# Side-chain swaps in a minibinder against a Bacillaceae carbonic anhydrase

A helix-borne tyrosine marked this site on a Bacillaceae carbonic anhydrase, with nonpolar and charged neighbours around it and the chain's C-terminal segment nearby. A 71-residue minibinder met this surface with its second and third helices.

Target sequence: MQDTELRNKNKDFIRKMKENDPTFFDELKKGQNPDYFILSCSDSRVSPSIITQMPLGRMFVHRNIANQVVNEDESFSASLYYAIKYLKVTKIIINGHTDCGGVKAASLMNDDNELQDWIIQVRTSLPHKNRLSEFSLDELTRYNIIKQIERIKEHRIYKLYGANIDVIGCLFHIESGELEIVNP

Starting binder: HRRRRRDASAAEINAMLQALAARRSNESPDEFFAQLLKIVNAITSSSSLSSEERDELIVKALVLYRDFERQ

The predicted pose of the binder on its target:
């Protein structure tokens, strides 16, 4: 069932795209020219192109748990470099979301052994531990988004190649579907 | 001229936070959040802030957001 569901959904996608624009895939195969580089949480409810209705080709996307910028993360750094230098994106978006499991895990004292190193990294993006009880999960998520904007602007790749590119922070509201700007 | 446009000091940003806090009960939500976003942008755009100053200013902005939402 699951293999047939994936293929059937893809066939429906192809049909709908060709009905809307018969040349869509002919144009798509010519290459990509995205306007946006998006760092988004891996949460299954938050797919950047779906929640914004952006056509394929408009967003270059990197995802990780709790949308973290980590200097030593070679995968993120390569994505940022490629987006800035090669694709010449004009905007960088940090996209967090309400009900973020990574932020929740980071705010707690108990860590899963297999996620511990990543959750410790996420915790460095939150207020000091003695202030955590002052804030709701969604307030901590707002703090996290703002910290990632700071970390992008301090990232070696950004400073060397992308210092004039706007970095925008967004919060996707799981409860309503609204995409809110939290740092313009 | 690369920095000139957005390089607010910690003192300037604290003054903006204090002014917004003083009038938050009289601001419409739209006006409040527009001013708060301006302050957040000043915090994240300033090259003159230390990492510690930036963290403290972000926490202050978060407290102001929280207090507005809970009034």
């Amino acid at each position: 069932m699951q293999d047939t569901e994936l293929r059937n959904k893809n066939k429906d996608f192809i049909r709908k795209m060709k009905e809307n624009d018969p040349t869509f895939f002919d144009e798509l195969k010519k290459g990509q020219n995205p306007d946006y580089f998006i760092l988004s949480c891996s949460d299954s409810r938050v797919s950047p192109s779906i929640i914004t209705q952006m056509p394929l080709g408009r967003m270059f996307v990197h995802r990780n748990i709790a949308n973290q910028v980590v200097n030593e993360d070679e995968s993120f750094s390569a994505s940022l470099y490629y987006a800035i230098k090669y694709l010449k994106v004009t905007k960088i978006i940090i996209n967090g979301h309400t009900d973020c499991g990574g932020v929740k895990a980071a705010s707690l004292m108990n860590d899963d052994n297999e996620l511990q190193d990543w959750i410790i990294q996420v915790r460095t993006s939150l207020p000091h531990k003695n202030r955590l009880s002052e804030f709701s999960l969604d307030e901590l998520t707002r703090y996290n988004i703002i910290k990632q904007i700071e970390r992008i602007k301090e990232h070696r790749i950004y400073k060397l190649y992308g210092a004039n590119i706007d970095v925008i922070g967004c919060l996707f509201h799981i409860e309503s579907g609204e995409l809110e700007i939290v740092n313009p | 001229h690369r920095r000139r446009r957005r390089d607010a000091s910690a003192a300037e940003i604290n003054a903006m936070l204090q002014a917004l806090a003083a009038r938050r009960s009289n601001e419409s939500p739209d006006e409040f959040f527009a001013q708060l976003l301006k302050i957040v942008n000043a915090i994240t755009s300033s090259s003159s802030l230390s990492s510690e100053e930036r963290d403290e200013l972000i926490v202050k902005a978060l407290v102001l957001y929280r207090d507005f939402e809970r009034q």

Every structure and binding verdict here came from computation, not experiment. Each step made swaps in the parent, meaning the best binder so far.

## Step 1

The swaps p.Ser45Pro, p.Arg54Ile and p.Ile58Glu replaced a hydrogen bond to target Lys153, a salt bridge to Glu150 and packing against Tyr143 and Ile146, respectively. The calculation strongly disfavored the variant. No reliable pose emerged; proline may have distorted helix 2, and glutamate probably suited the nonpolar patch poorly.

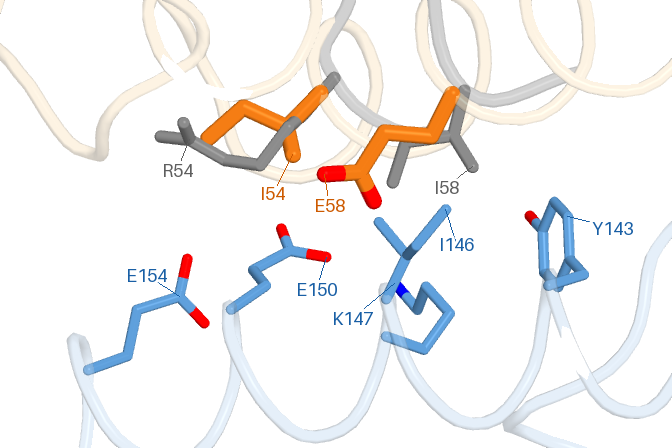
Swaps p.Ile58Glu and p.Arg54Ile overlaid on the parent's pose near Tyr143, Ile146 and Glu150, with old side chains gray, new ones orange and target residues blue. Each close-up shows one of several predicted models, with close polar atoms joined by dashes; the text follows the consensus of the predictions, so the two can differ.

## Step 2

Next came p.Leu37Tyr, p.Asp55Tyr and p.Val63Lys. The leucine had rested on target Val182 and Pro184, the aspartate had paired with Lys147, and the valine had touched Phe135. The result was far inferior by the score. Its placement was uncertain, perhaps through added bulk or the missing charge pair.

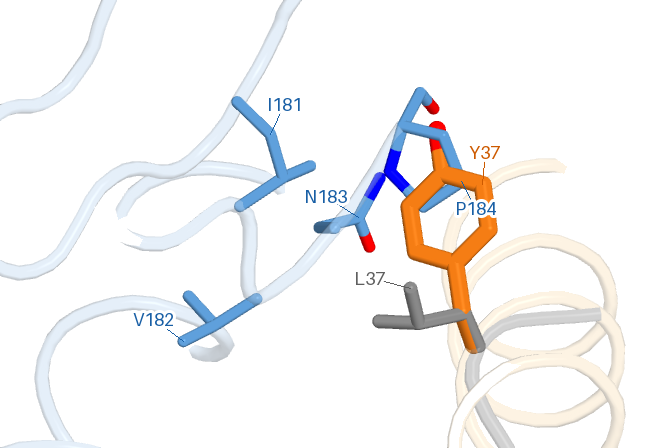
Swap p.Leu37Tyr overlaid on the parent's pose beside target Val182 and Pro184.

## Step 3

This step combined p.Val40Met, p.Arg54Met and p.Ile58Val. Binder Val40 and Ile58 had shared target Ile146, while the arginine had bridged to Glu150. A much weaker binder was expected. The model found no dependable pose, possibly because packing around Ile146 changed as the salt bridge disappeared.

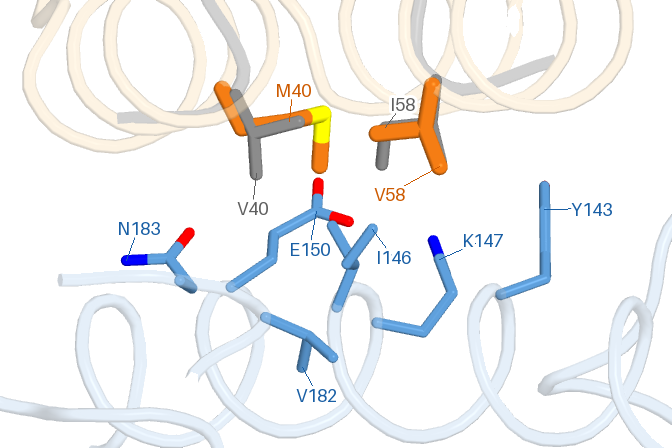
Swaps p.Ile58Val and p.Val40Met superimposed on the parent's pose around target Ile146.

## Step 4

On helix 3, p.Val59Ile, p.Leu62Ile and p.Val63Leu altered residues that together had covered target Pro127, Phe135, Glu139 and Tyr143. The modelled interface improved, and this variant became the parent.

Binder Ile59 now reached target Arg131, Phe135 and Tyr143, Ile62 kept Glu139 and Tyr143, and Leu63 only grazed Phe135. Binder Arg66 moved its salt bridge from Glu134 to Glu139. The larger Ile59 plausibly fitted the aromatic surface better, though no swap was tested alone.

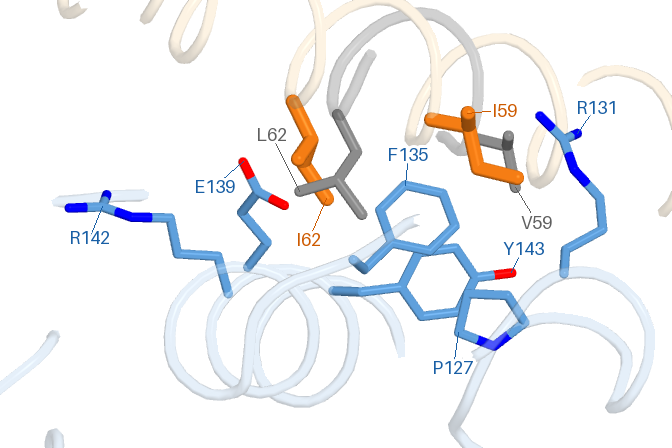
Swaps p.Leu62Ile and p.Val59Ile beside target Arg131, Phe135 and Tyr143.

## Step 5

Before p.Asn41Phe, p.Ile58Ser and p.Tyr65Trp, the asparagine had touched target Pro184, the isoleucine had met Tyr143 and Ile146, and the tyrosine had hydrogen-bonded to Arg142. The set was predicted to be damaging. Binder Phe41 kept Pro184 and Trp65 added Val182, but Ser58 lost Ile146. That loss, with those of the Arg142 hydrogen bond and binder Arg54's salt bridge, probably outweighed the gains.

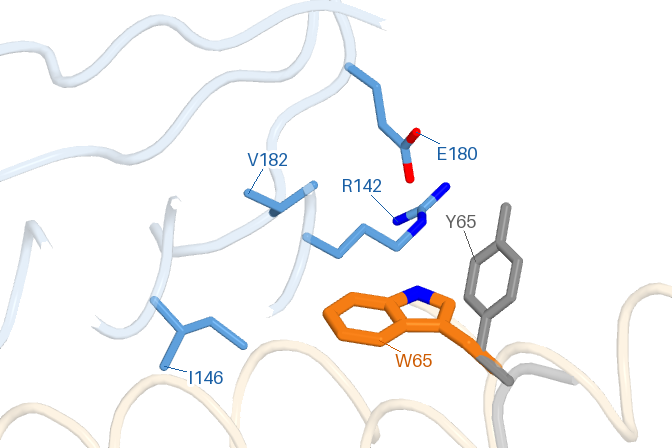
Swap p.Tyr65Trp near target Arg142 and Val182.

## Step 6

The swaps were p.Leu37Arg, beside target Val182 and Pro184; p.Thr44Ser, where threonine had touched Ile149 and hydrogen-bonded to Lys153 and Asn183; and p.Ile62Val, against Glu139 and Tyr143. The modelled interface deteriorated sharply. Binder Arg37 spread along the target's C-terminal segment and Val62 kept its partners, but Ser44 made only glancing contact. Threonine's methyl group may have supplied packing while orienting its hydroxyl.

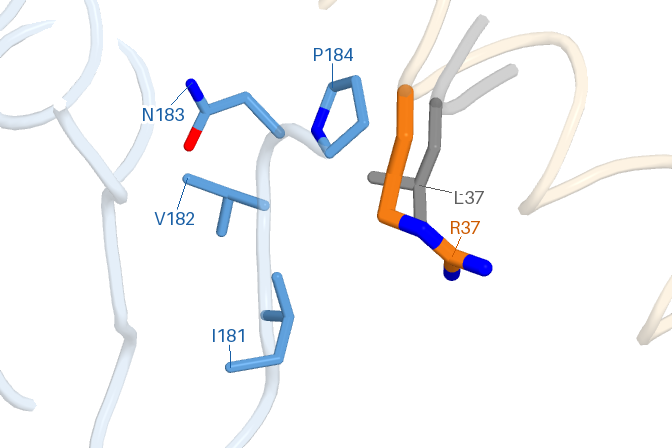
Swap p.Leu37Arg along target Ile181 through Pro184.

## Step 7

Here p.Val40Met, p.Asp55Glu and p.Tyr65Gly changed the partners of target Ile146 and Asn183, of Lys147, and of Arg142, respectively. The variant was inferior by the score. Binder Met40 retained its contacts, Glu55 left Lys147 for Tyr143 and the His128 backbone, and Gly65 had no lasting partner. The lost interactions, or glycine's low helix propensity, could have been responsible.

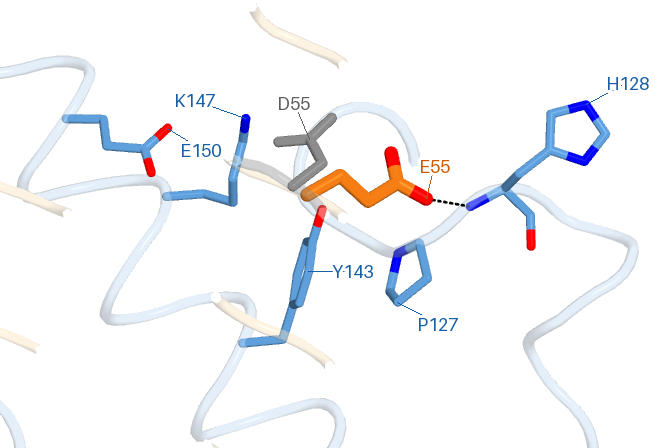
Swap p.Asp55Glu among target His128, Tyr143 and Lys147.

## Step 8

With p.Thr44Gln, p.Arg54Lys and p.Ile59Glu, the binder changed opposite target Ile149, Lys153 and Asn183, opposite Glu150, and opposite Arg131, Phe135 and Tyr143. These swaps were predicted to be severely damaging. No trustworthy pose resulted; glutamine may have been too long for threonine's niche, and glutamate too polar for the aromatic patch.

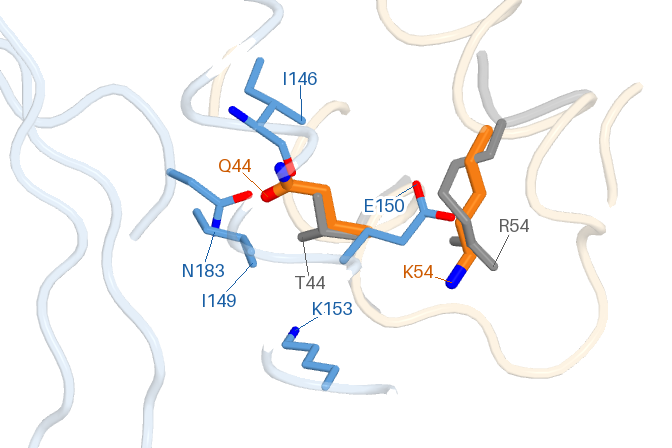
Swaps p.Thr44Gln and p.Arg54Lys overlaid on the parent's pose near target Ile149 and Glu150.

## Step 9

The swaps p.Arg54Gly, p.Asp55Met and p.Leu63Phe replaced the charged partners of target Glu150 and Lys147 and a light contact with Phe135. The calculation heavily disfavored them. The binder's position was unresolved, and removing two neighbouring charge pairs was a plausible cause.

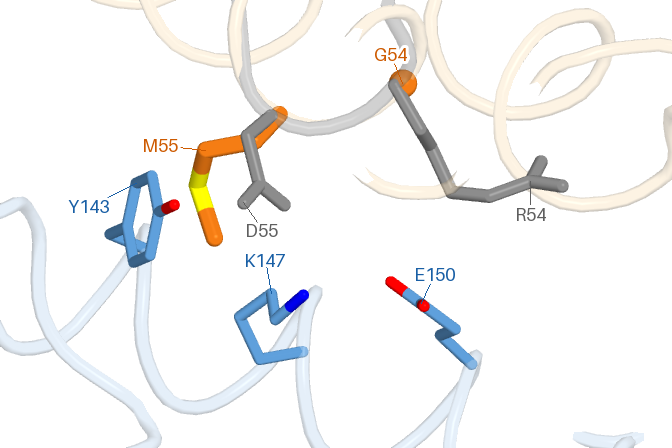
Swaps p.Asp55Met and p.Arg54Gly superimposed on the parent's pose by target Lys147 and Glu150.

## Step 10

This variant carried p.Ser45Asp, p.Leu63Glu and p.Arg66Tyr. The serine and leucine had brushed target Lys153 and Phe135, while the arginine had engaged Glu139 and the Glu134 backbone. It was expected to be a far weaker binder. No convincing pose appeared, perhaps because a more negative helix 3 faced those glutamates.

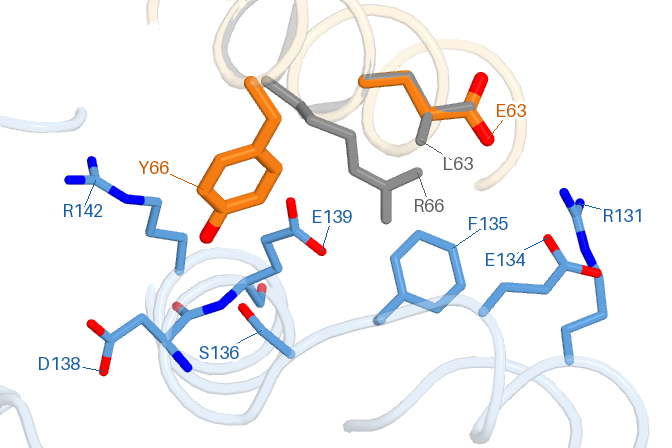
Swaps p.Arg66Tyr and p.Leu63Glu overlaid on the parent's pose near target Glu134, Phe135 and Glu139.

## Step 11

Together, p.Asp55Ser, p.Ile58Leu and p.Leu63Tyr altered the bridge to target Lys147, the packing against Tyr143 and Ile146, and the marginal Phe135 contact. By the score, the variant was greatly inferior. It could not be placed reliably. The missing charge may have mattered, as may isoleucine's particular branching.

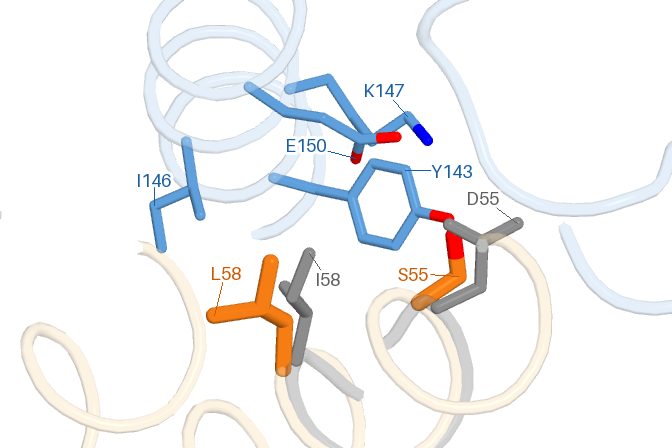
Swaps p.Asp55Ser and p.Ile58Leu laid over the parent's pose near target Ile146 and Lys147.

## Step 12

The loop swap p.Ala8Met accompanied p.Leu37Gln and p.Asn41Lys. The alanine had lacked a steady partner, the leucine had touched target Val182 and Pro184, and the asparagine had touched Pro184. The calculation favored this variant, which became the parent.

Binder Gln37 and Lys41 hydrogen-bonded to the backbones of target Ile181 and Pro184, respectively, and both lay against the proline. Binder Ile62 gained Arg142, while Met8 stayed unengaged. Long polar side chains probably suited the accessible backbone of this segment, although their effects were not separated.

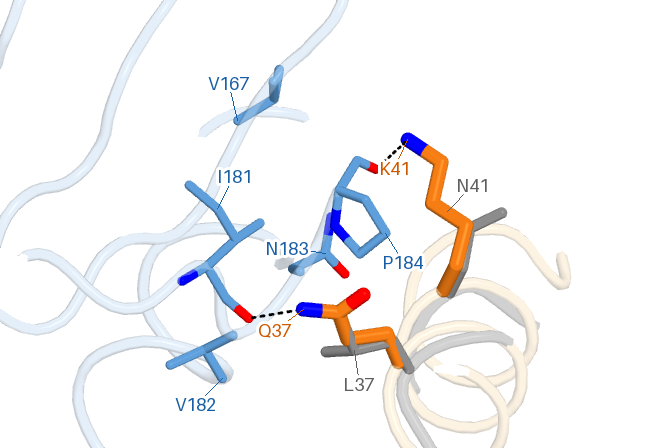
Swaps p.Leu37Gln and p.Asn41Lys beside target Ile181 and Pro184.

## Step 13

The swaps p.Lys41Ser, p.Arg54Lys and p.Tyr65Gln replaced residues contacting target Pro184, Glu150 and Arg142, respectively. They were predicted to be tolerated, with little change, and the parent stayed. Binder Ser41 and Lys54 barely reached the target, and Gln65 met Arg142 without a hydrogen bond. The hydrogen bonds from positions 41 and 65 thus seemed dispensable here.

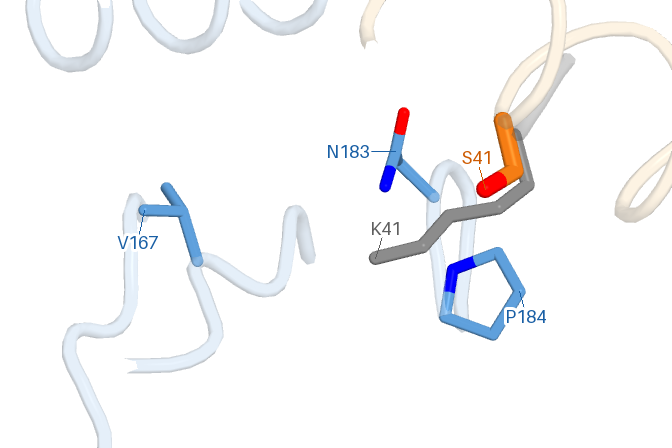
Swap p.Lys41Ser near target Asn183 and Pro184.

## Step 14

Here p.Ser9Thr and p.Ile39Leu, at positions without steady target contact, joined p.Tyr65Gln opposite target Arg142. The modelled interface deteriorated greatly. Binder Thr9 and Leu39 remained unengaged and Gln65 still touched Arg142, but Val40 and Thr44 lost target Asn183. Since p.Tyr65Gln had been tolerated in step 13, a shift of helix 2 was conceivable; the swapped residues' own contacts did not explain the drop.

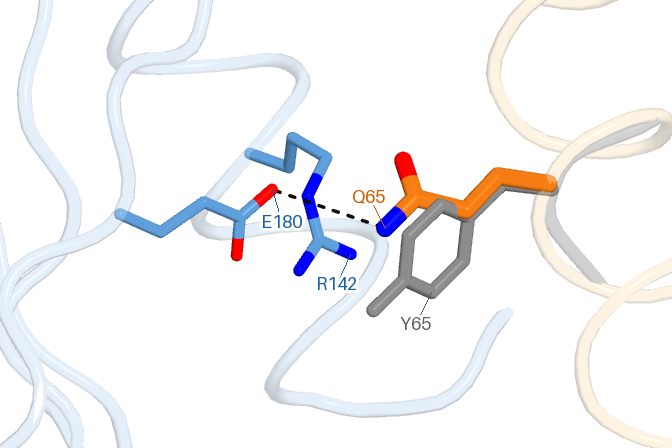
Swap p.Tyr65Gln beside target Arg142 and Glu180.

## Step 15

Before p.Glu56Tyr, p.Ile58Ser and p.Leu63Phe, the glutamate had paired with target Arg131, the isoleucine had covered Tyr143 and Ile146, and the leucine had skimmed Phe135. The combination was strongly disfavored by the calculation. It lacked a credible pose, plausibly from losing a salt bridge and central packing together.

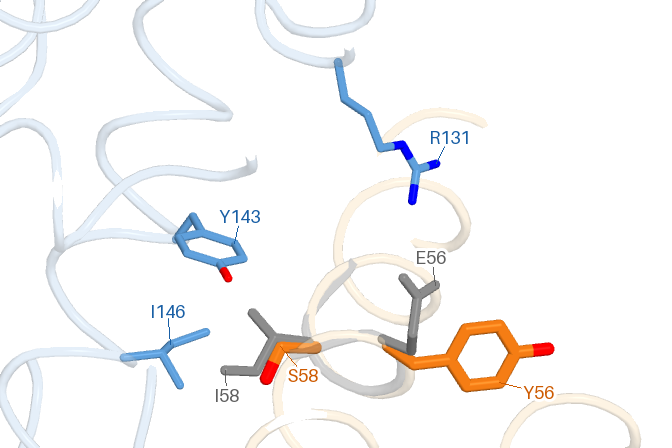
Swaps p.Ile58Ser and p.Glu56Tyr overlaid on the parent's pose near target Arg131, Tyr143 and Ile146.

## Step 16

The swaps p.Arg5Gln, p.Val40Ile and p.Lys41Ser changed an unengaged loop residue, the partner of target Ile146 and Asn183, and the partner of Pro184. The variant was about level by the score, so the parent was retained. Binder Ile40 kept both contacts, while Ser41 made little contact. Binder Ser45 gained a hydrogen bond to target Lys153, perhaps offsetting the one Thr44 lost.

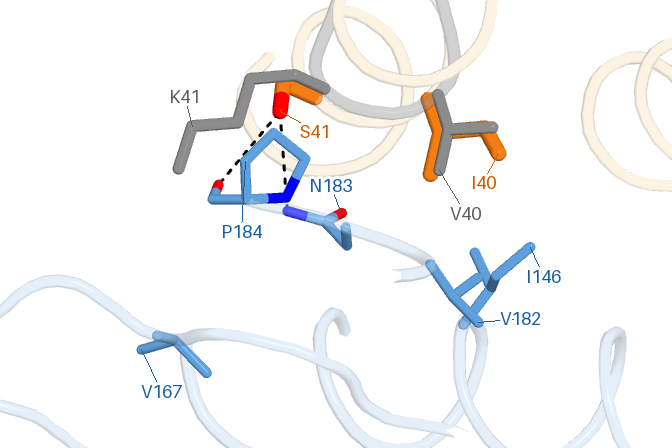
Swaps p.Val40Ile and p.Lys41Ser near target Ile146, Asn183 and Pro184.

## What the predictions favored

The best design came from step 12 and was superior to the start by the score. It carried p.Ala8Met, p.Leu37Gln, p.Asn41Lys, p.Val59Ile, p.Leu62Ile and p.Val63Leu.

Final binder: HRRRRRDMSAAEINAMLQALAARRSNESPDEFFAQLQKIVKAITSSSSLSSEERDELIIKAILLYRDFERQ

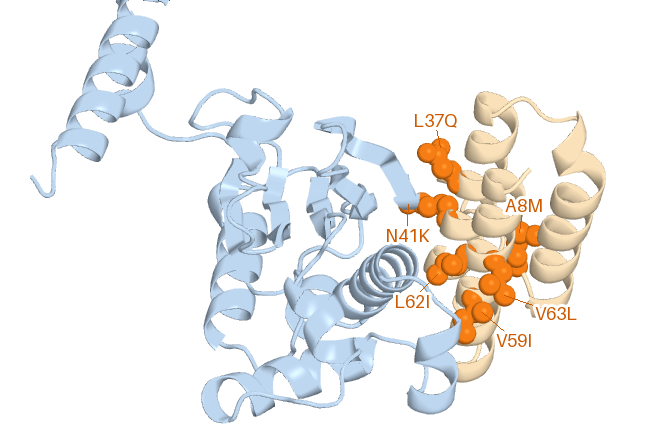
The final complex, with the target pale blue, the binder pale orange and side chains differing from the start as orange spheres.

The predictions favored a branched nonpolar core, with binder Ile58, Ile59 and Ile62 around target Tyr143, and valine or isoleucine at position 40 against Ile146. Complementary charges surrounded it: binder Asp55, Glu56 and Arg66 faced target Lys147, Arg131 and Glu139, and a basic residue at 54 faced Glu150. On helix 2, they favored Thr44 hydrogen-bonded to target Asn183 and Gln37 reaching the Ile181 backbone. Binder positions 41 and 65 allowed smaller polar residues in some combinations.

Because swaps came in groups, individual roles remained inferences. The changes to avoid, as predicted, were replacing binder Ile58 or Thr44, removing the surrounding charge pairs, and putting glutamate into the nonpolar core.